Scientist: The target is a DUF1330 domain-containing protein from Rhodobacterales, possibly just one domain of it. The site spans strands, their adjoining loops and one face of a helix, and the binder is a 94-residue minibinder.

The target sequence is MAYVYVNLVLEDPETMAAYREKAGAALQKHGAKPLVSTPQQTVIEGTRDETGIGVILQFPDVEAAKAWIEDPELQETHALRRAAGQSAITLLA

The starting binder is HYEGLSEEELEELLQKLFEWLEALLQNLEKRGKGIPFMLRYVRVGMNEIVKDFPDEKAEEIIDELLEFLKEKFPEHAEEFRAFIEEYQRKRRQQ

Folding the sequences together gives this model.
Amino acid sequence: MAYVYVNLVLEDPETMAAYREKAGAALQKHGAKPLVSTPQQTVIEGTRDETGIGVILQFPDVEAAKAWIEDPELQETHALRRAAGQSAITLLA
Amino acid sequence: HYEGLSEEELEELLQKLFEWLEALLQNLEKRGKGIPFMLRYVRVGMNEIVKDFPDEKAEEIIDELLEFLKEKFPEHAEEFRAFIEEYQRKRRQQ
């Protein structure tokens, strides 16, 4: 199993809605499952941006996570996410 | 998605979705976003309900959402009411 942390600061609600219409199928194509999604993140120790939606994604392995982000068929979907707000994605592997 | 859910399971799901929206609106408010920006997210939520449910059920759920938002954000109750009632009125005219 591989885990991916997403922090997404929302800027454009309508673009985010358009992204969400495609995001589920894009994740499912690569076997991903969203384990946690919350608009309320609390920093418990240290300093980190907590203004975004926090998401934990589970992929079958690191290769699936990389395939998801690099998939030529998904680049428009990823561009929608980046247009919707400030997106930061971290692979924990 | 909601297909095959009991009424009780559907009510639990809707409560969680309403609470997620509440948390999002609180986050936006903490960032200094005004009511017009928050209402754009409420409209997105209502659009999802209209997409996912038959018209009569969607109307019921949106009415429940209004009551929830009035309870959680009483200082904005009139803005939510006006916005959501106008949304519902436009839907009925289609």
């Amino acid at each position: 199993m591989a885990y991916v942390y997403v922090n997404l600061v929302l800027e454009d609600p309508e673009t985010m809605a358009a992204y969400r219409e495609k995001a589920g199928a894009a994740l499912q194509k690569h076997g991903a499952k969203p384990l946690v999604s919350t608009p309320q993140q609390t920093v418990i120790e240290g300093t980190r941006d907590e203004t975004g939606i926090g998401v934990i994604l589970q992929f079958p392995d690191v290769e699936a996570a990389k395939a998801w982000i690099e998939d030529p068929e998904l680049q428009e979907t990823h561009a929608l996410r980046r247009a919707a707000g400030q997106s930061a994605i971290t692979l924990l592997a | 998605h909601y297909e095959g859910l009991s009424e009780e399971e559907l009510e639990e799901l809707l409560q969680k979705l309403f609470e997620w929206l509440e948390a999002l609106l609180q986050n936006l408010e903490k960032r200094g976003k005004g009511i017009p920006f928050m209402l754009r997210y409420v409209r997105v939520g209502m659009n999802e309900i209209v997409k996912d449910f038959p018209d009569e059920k969607a109307e019921e759920i949106i009415d429940e959402l209004l009551e929830f938002l009035k309870e959680k954000f009483p200082e904005h109750a009139e803005e939510f009411r006006a916005f959501i009632e106008e949304y519902q009125r436009k839907r009925r005219q289609q």

How do they meet?

Colleague: All the structures and binding outcomes here come from computation, with none measured. On the binder's first helix, Trp20, Ala23, Leu24 and Asn27 gather around target Pro39. On its second, Phe37, Arg40, Tyr41 and Val44 surround target Pro13, which sits among acidic residues.

Scientist: What does Phe37→Glu do in the second helix?

Colleague: It is favored by the calculation and becomes the incumbent, the design that further changes build on. Phe37 lay against target Glu11 and Pro13, whereas glutamate only grazes Glu11. Binder Tyr41 gains a hydrogen bond to the backbone of target Leu10, and binder Val44 shifts from target Ala17 to Glu14. Removing the ring may let the helix settle differently.

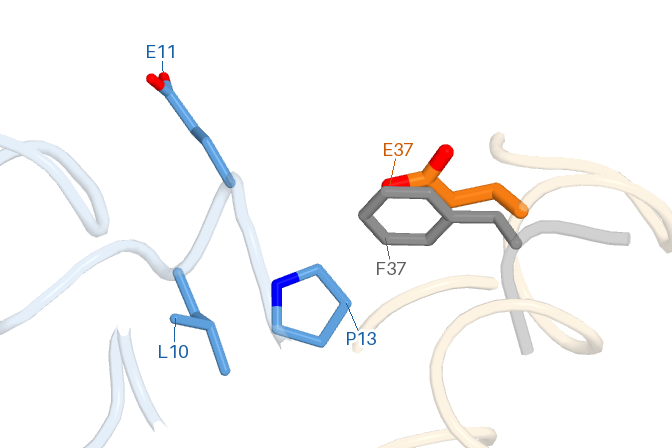
Phe37→Glu is shown with the old side chain gray, the new one orange, and target Leu10, Glu11 and Pro13 blue. Only one of the repeated predictions is pictured each time, with dashes for its possible hydrogen bonds; only those that persist from model to model count as bonds in the text.

Scientist: Keeping Glu37, what about Arg40→Leu?

Colleague: That variant comes out far behind in the prediction. Arg40 forms a salt bridge with target Asp12 and rests on Pro13. Leucine cannot pair with an acid, a plausible cost, though the variant has no reliable bound arrangement to inspect.

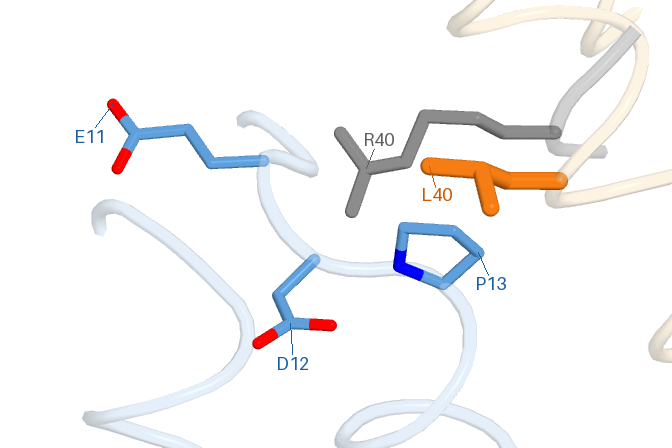
Arg40→Leu appears beside target Glu11, Asp12 and Pro13.

Scientist: And Trp20→Phe, in the first helix?

Colleague: It is about level by the score, so Trp20 stays. Tryptophan touches target Pro39 and Ile53, while phenylalanine keeps only Pro39. A smaller aromatic ring seems adequate for this nonpolar patch.

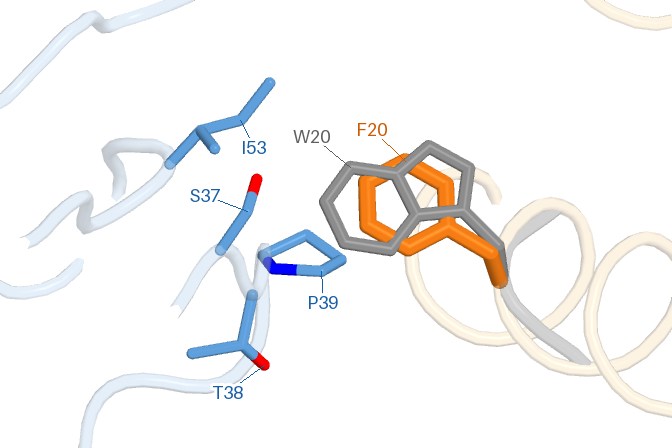
Trp20→Phe is drawn with target Ser37, Thr38, Pro39 and Ile53.

Scientist: How does Arg40→Trp fare?

Colleague: It is predicted to bind far worse. Arginine's contacts with target Asp12 and Pro13 give way to an uncertain placement of the binder. A broad ring apparently cannot stand in for a flexible, positive side chain.

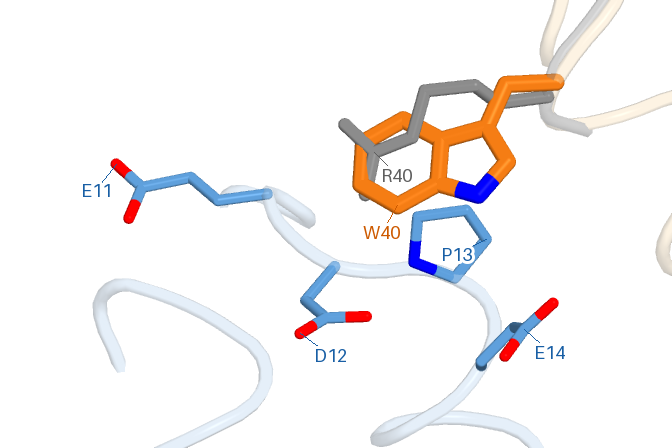
Arg40→Trp is shown near target Glu11, Asp12, Pro13 and Glu14.

Scientist: A turn along that helix, what happens with Val44→Tyr?

Colleague: The calculation strongly disfavors it. Valine sits against target Pro13 and Glu14, and tyrosine against Pro13 and Ala17. On the other helix, binder Ala23 loses its backbone hydrogen bond to target Gln40, suggesting that the added bulk shifts the whole binder.

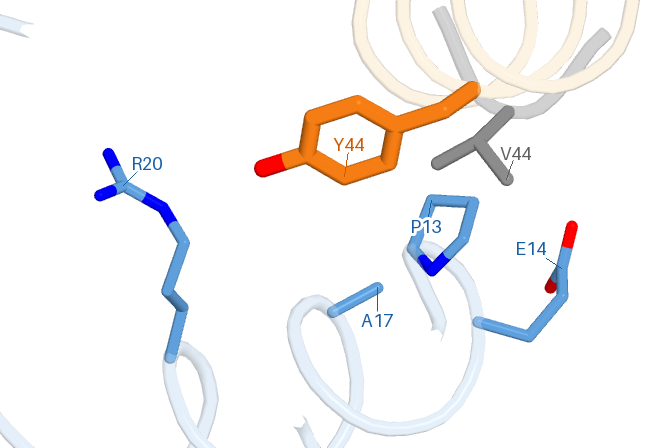
Val44→Tyr appears with target Pro13, Glu14, Ala17 and Arg20.

Scientist: What about Ala23→Leu?

Colleague: The prediction is essentially a tie, and the incumbent stands. Leucine keeps alanine's contact with target Pro39 but loses both the packing and the backbone hydrogen bond with Gln40. That bond therefore looks dispensable, and its loss alone probably doesn't explain the tyrosine result.

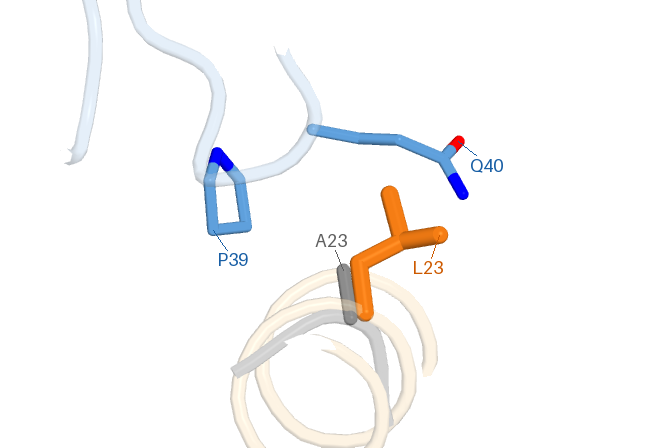
Ala23→Leu is drawn beside target Pro39 and Gln40.

Scientist: Suppose the change is Arg40→Gln.

Colleague: That is inferior by the score. Glutamine still meets target Pro13, but the salt bridge to Asp12 is gone. Binder Tyr41 also loses its bond to target Leu10, and binder Val44 its contact with target Glu14. Polarity without charge seems insufficient.

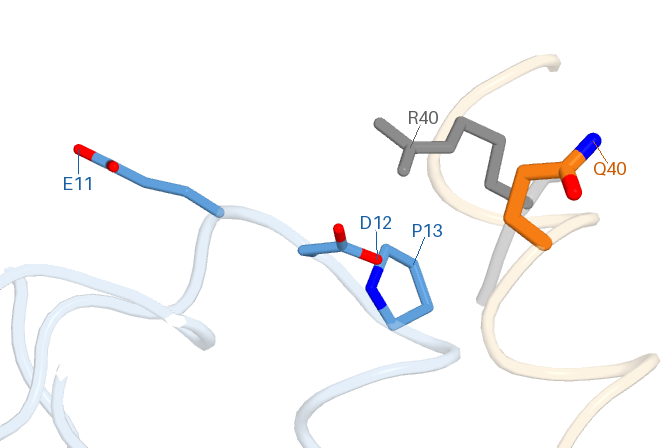
Arg40→Gln is shown with target Glu11, Asp12 and Pro13.

Scientist: And Arg40→Lys, which keeps the charge?

Colleague: It too comes out behind in the prediction. Lysine makes no bridge to target Asp12 and only brushes Pro13, and binder Tyr41 again loses its hydrogen bond. Arginine's longer reach and flat guanidinium group, with its several hydrogen bond donors, probably matter along with charge.

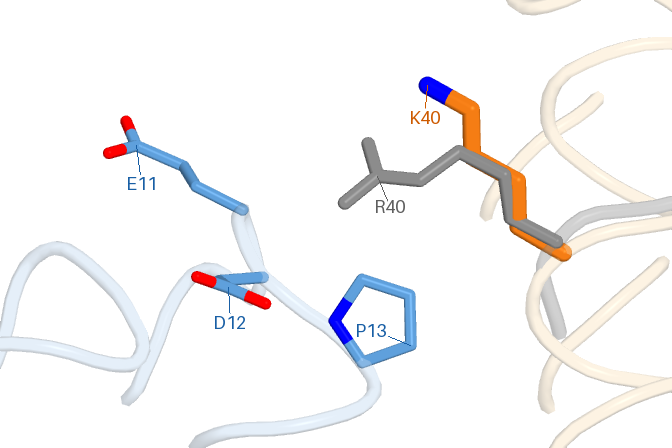
Arg40→Lys appears near target Glu11, Asp12 and Pro13.

Scientist: What comes of the pair Trp20→Glu/Val44→Arg?

Colleague: It is predicted to bind far worse, with no dependable docking. Trp20 covered target Pro39 and Ile53, and Val44 met target Pro13 and Glu14. Burying charges at these packing positions could be costly, but the two effects can't be separated.

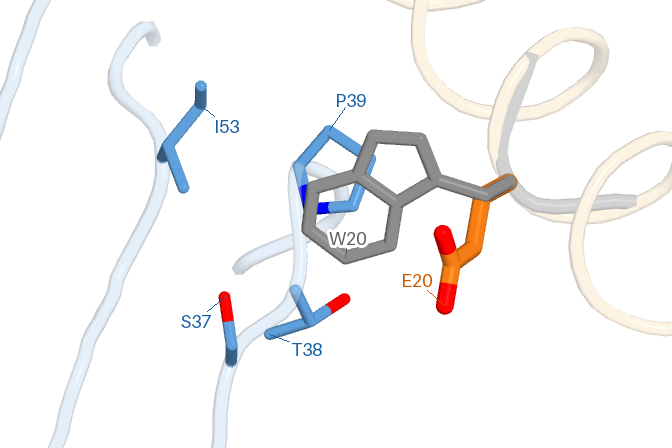
Trp20→Glu is shown with the variant laid onto the earlier design's pose, beside target Ser37, Thr38, Pro39 and Ile53.

Scientist: What comes of Trp20→Phe/Ala23→Gly?

Colleague: This pair comes out ahead in the prediction, and both changes join Glu37 in the incumbent. Phe20 contacts target Thr38 as well as Pro39 and Ile53, while Gly23 largely withdraws from target Pro39 and Gln40. Binder Arg31 gains contact with target Val9. Since phenylalanine alone made little difference, glycine may give it room to seat, though glycine's effect by itself is unknown.

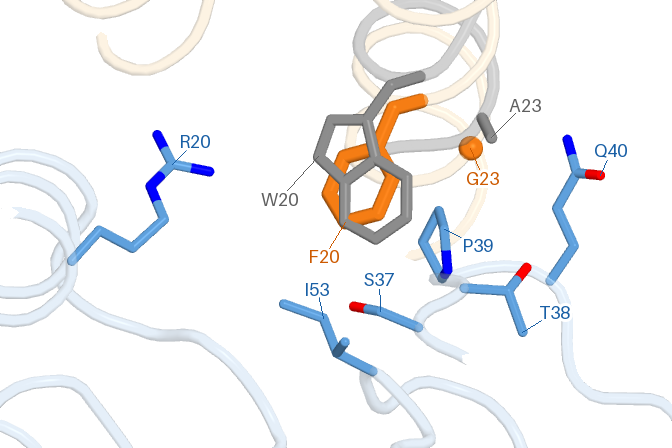
Trp20→Phe/Ala23→Gly is drawn with target residues including Thr38, Pro39, Gln40 and Ile53.

Scientist: From there, how does Asn27→Ile/Arg43→Asp compare?

Colleague: It is disfavored by the calculation. Asn27 hydrogen bonds to the backbones of target Pro39 and Thr51, whereas isoleucine merely lies against Pro39 and Gly52. Asp43 gives up arginine's salt bridge to target Glu14. Binder Arg31 trades target Val9 for a bridge to Glu50, and binder Tyr41 loses its bond to target Leu10. Either change could be responsible.

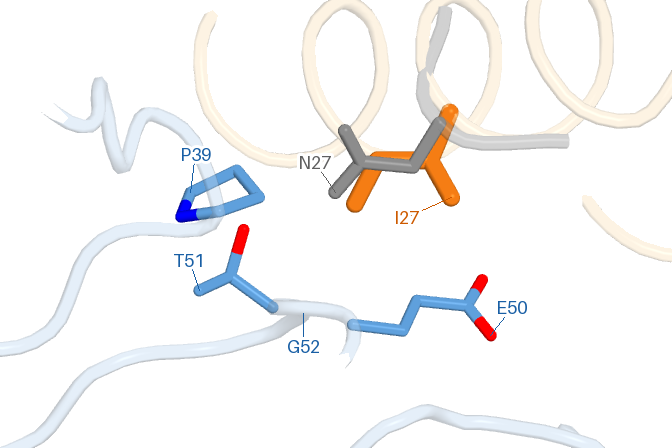
Asn27→Ile appears with target Pro39, Glu50, Thr51 and Gly52.

Scientist: And Leu24→Ala/Glu48→Met, one on each helix?

Colleague: That variant is predicted to bind worse. Leu24 nestles among target Leu10, Pro39 and Ile53, while alanine scarcely reaches Pro39. Met48 loses glutamate's salt bridge to target Arg20 and finds no lasting partner. Lost packing and lost charge pairing may both contribute.

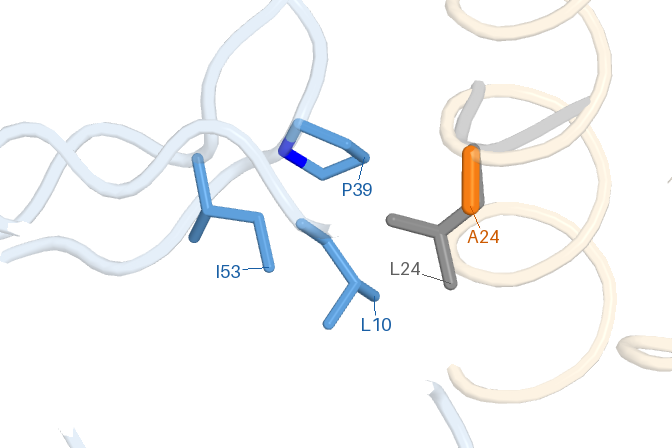
Leu24→Ala is shown beside target Leu10, Pro39 and Ile53.

Scientist: What about Leu17→Glu, earlier in the first helix?

Colleague: It is superior by the score and is carried into the incumbent. Neither side chain makes a sustained contact with the target. Binder Glu48 gains packing against target Ala17, but the contacts don't really explain the result.

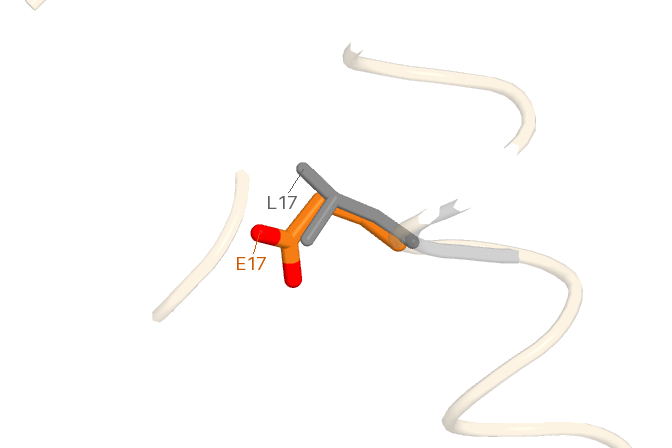
Leu17→Glu is shown with no target residue close enough to draw.

Scientist: With Glu17 in place, how does Phe20→Gln/Arg40→Lys do?

Colleague: It falls behind in the prediction. Gln20 retains target Pro39 but loses Thr38 and Ile53. Lys40 hardly meets target Pro13 and lacks the bridges that arginine now makes to both Asp12 and Glu14. Binder Glu48 also leaves target Ala17. This agrees with the earlier lysine variant, but glutamine's share is unclear.

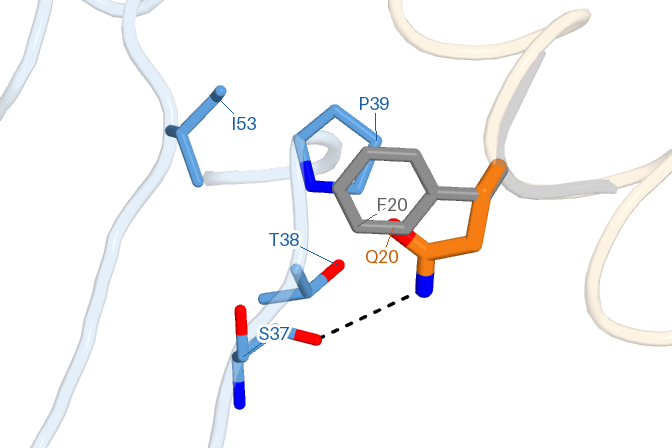
Phe20→Gln is drawn near target Ser37, Thr38, Pro39 and Ile53.

Scientist: What does Arg31→Phe do, at the end of the first helix?

Colleague: It is far inferior by the score. Arg31 lies along target Val9 and Thr51 and hydrogen bonds to Thr51 and the Leu10 backbone. Phenylalanine, unable to donate those bonds, touches only target Glu50. Binder Leu24 loses target Leu10, and binder Asn27 loses its bond to target Pro39 and its packing on Thr51. Binder Asn27 and Lys30 make new contacts around target Gln40, so the helix appears to slip without its polar anchor.

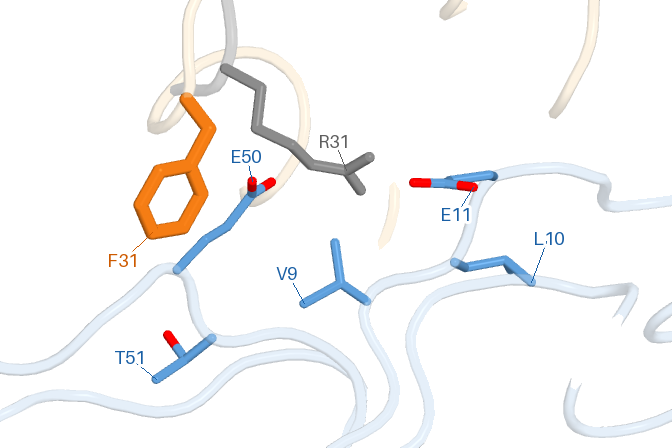
Arg31→Phe appears with target Val9, Leu10, Glu11, Glu50 and Thr51.

Scientist: And Leu24→Trp?

Colleague: The calculation disfavors it. Of leucine's target partners, tryptophan keeps Leu10 and loses Pro39 and Ile53. Its large, rigid ring probably fits this hollow less well than a compact, branched side chain.

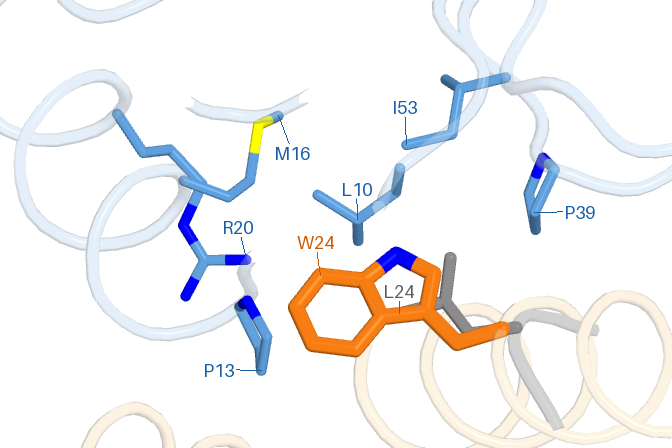
Leu24→Trp is shown among target residues including Leu10, Pro39 and Ile53.

Scientist: How about Lys51→Tyr, on the second helix?

Colleague: It is predicted to bind worse. Lysine only skims target Glu21, and tyrosine has no persistent contact. Binder Glu48 gains a salt bridge to target Arg20 and escapes the like charge of target Glu21. Both would ordinarily help, so the contacts leave this outcome unexplained.

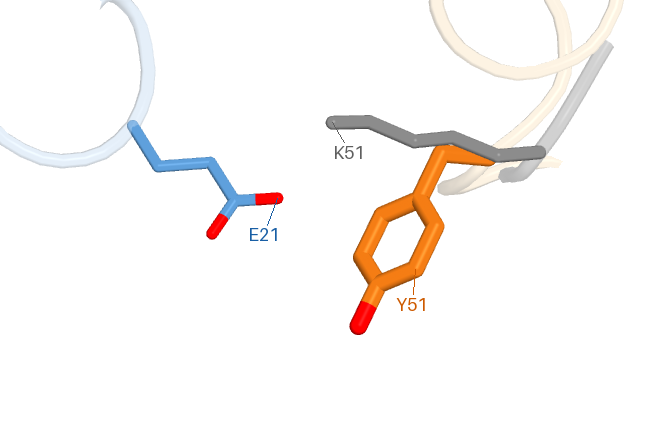
Lys51→Tyr is drawn with target Glu21.

Scientist: Which design ranks highest overall?

Colleague: The one carrying Leu17→Glu/Trp20→Phe/Ala23→Gly/Phe37→Glu. It is predicted to bind far better than the start, and its interface is modelled with confidence.

Its sequence is HYEGLSEEELEELLQKEFEFLEGLLQNLEKRGKGIPEMLRYVRVGMNEIVKDFPDEKAEEIIDELLEFLKEKFPEHAEEFRAFIEEYQRKRRQQ

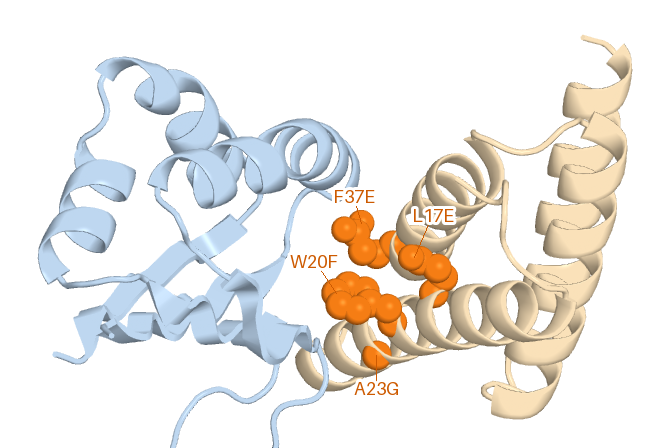
The final complex is shown with the target pale blue, the binder pale orange, and side chains that differ from the start as orange spheres.

Scientist: So what does this target want from a binder?

Colleague: The predictions favor a snug nonpolar center bordered by specific polar contacts. On the first helix, that means an aromatic ring at binder position 20, best as phenylalanine paired with Gly23, and leucine at 24, together covering target Pro39 and Ile53. Binder Asn27 and Arg31 donate hydrogen bonds to the target backbone, and binder Gln26 bonds to target Gln40.

On the second helix, they favor arginine at 40, facing target Asp12 and Glu14, and a compact valine at 44 against target Pro13. Binder Tyr41 contacts target Leu10 and Pro13, though no variant replaces it. Glutamate is preferred at binder positions 17 and 37 despite little direct contact.

They argue against replacing Arg40, even with lysine, and against phenylalanine at binder position 31, tryptophan at 24, tyrosine at 44 or 51, or charges at 20 and 44 together.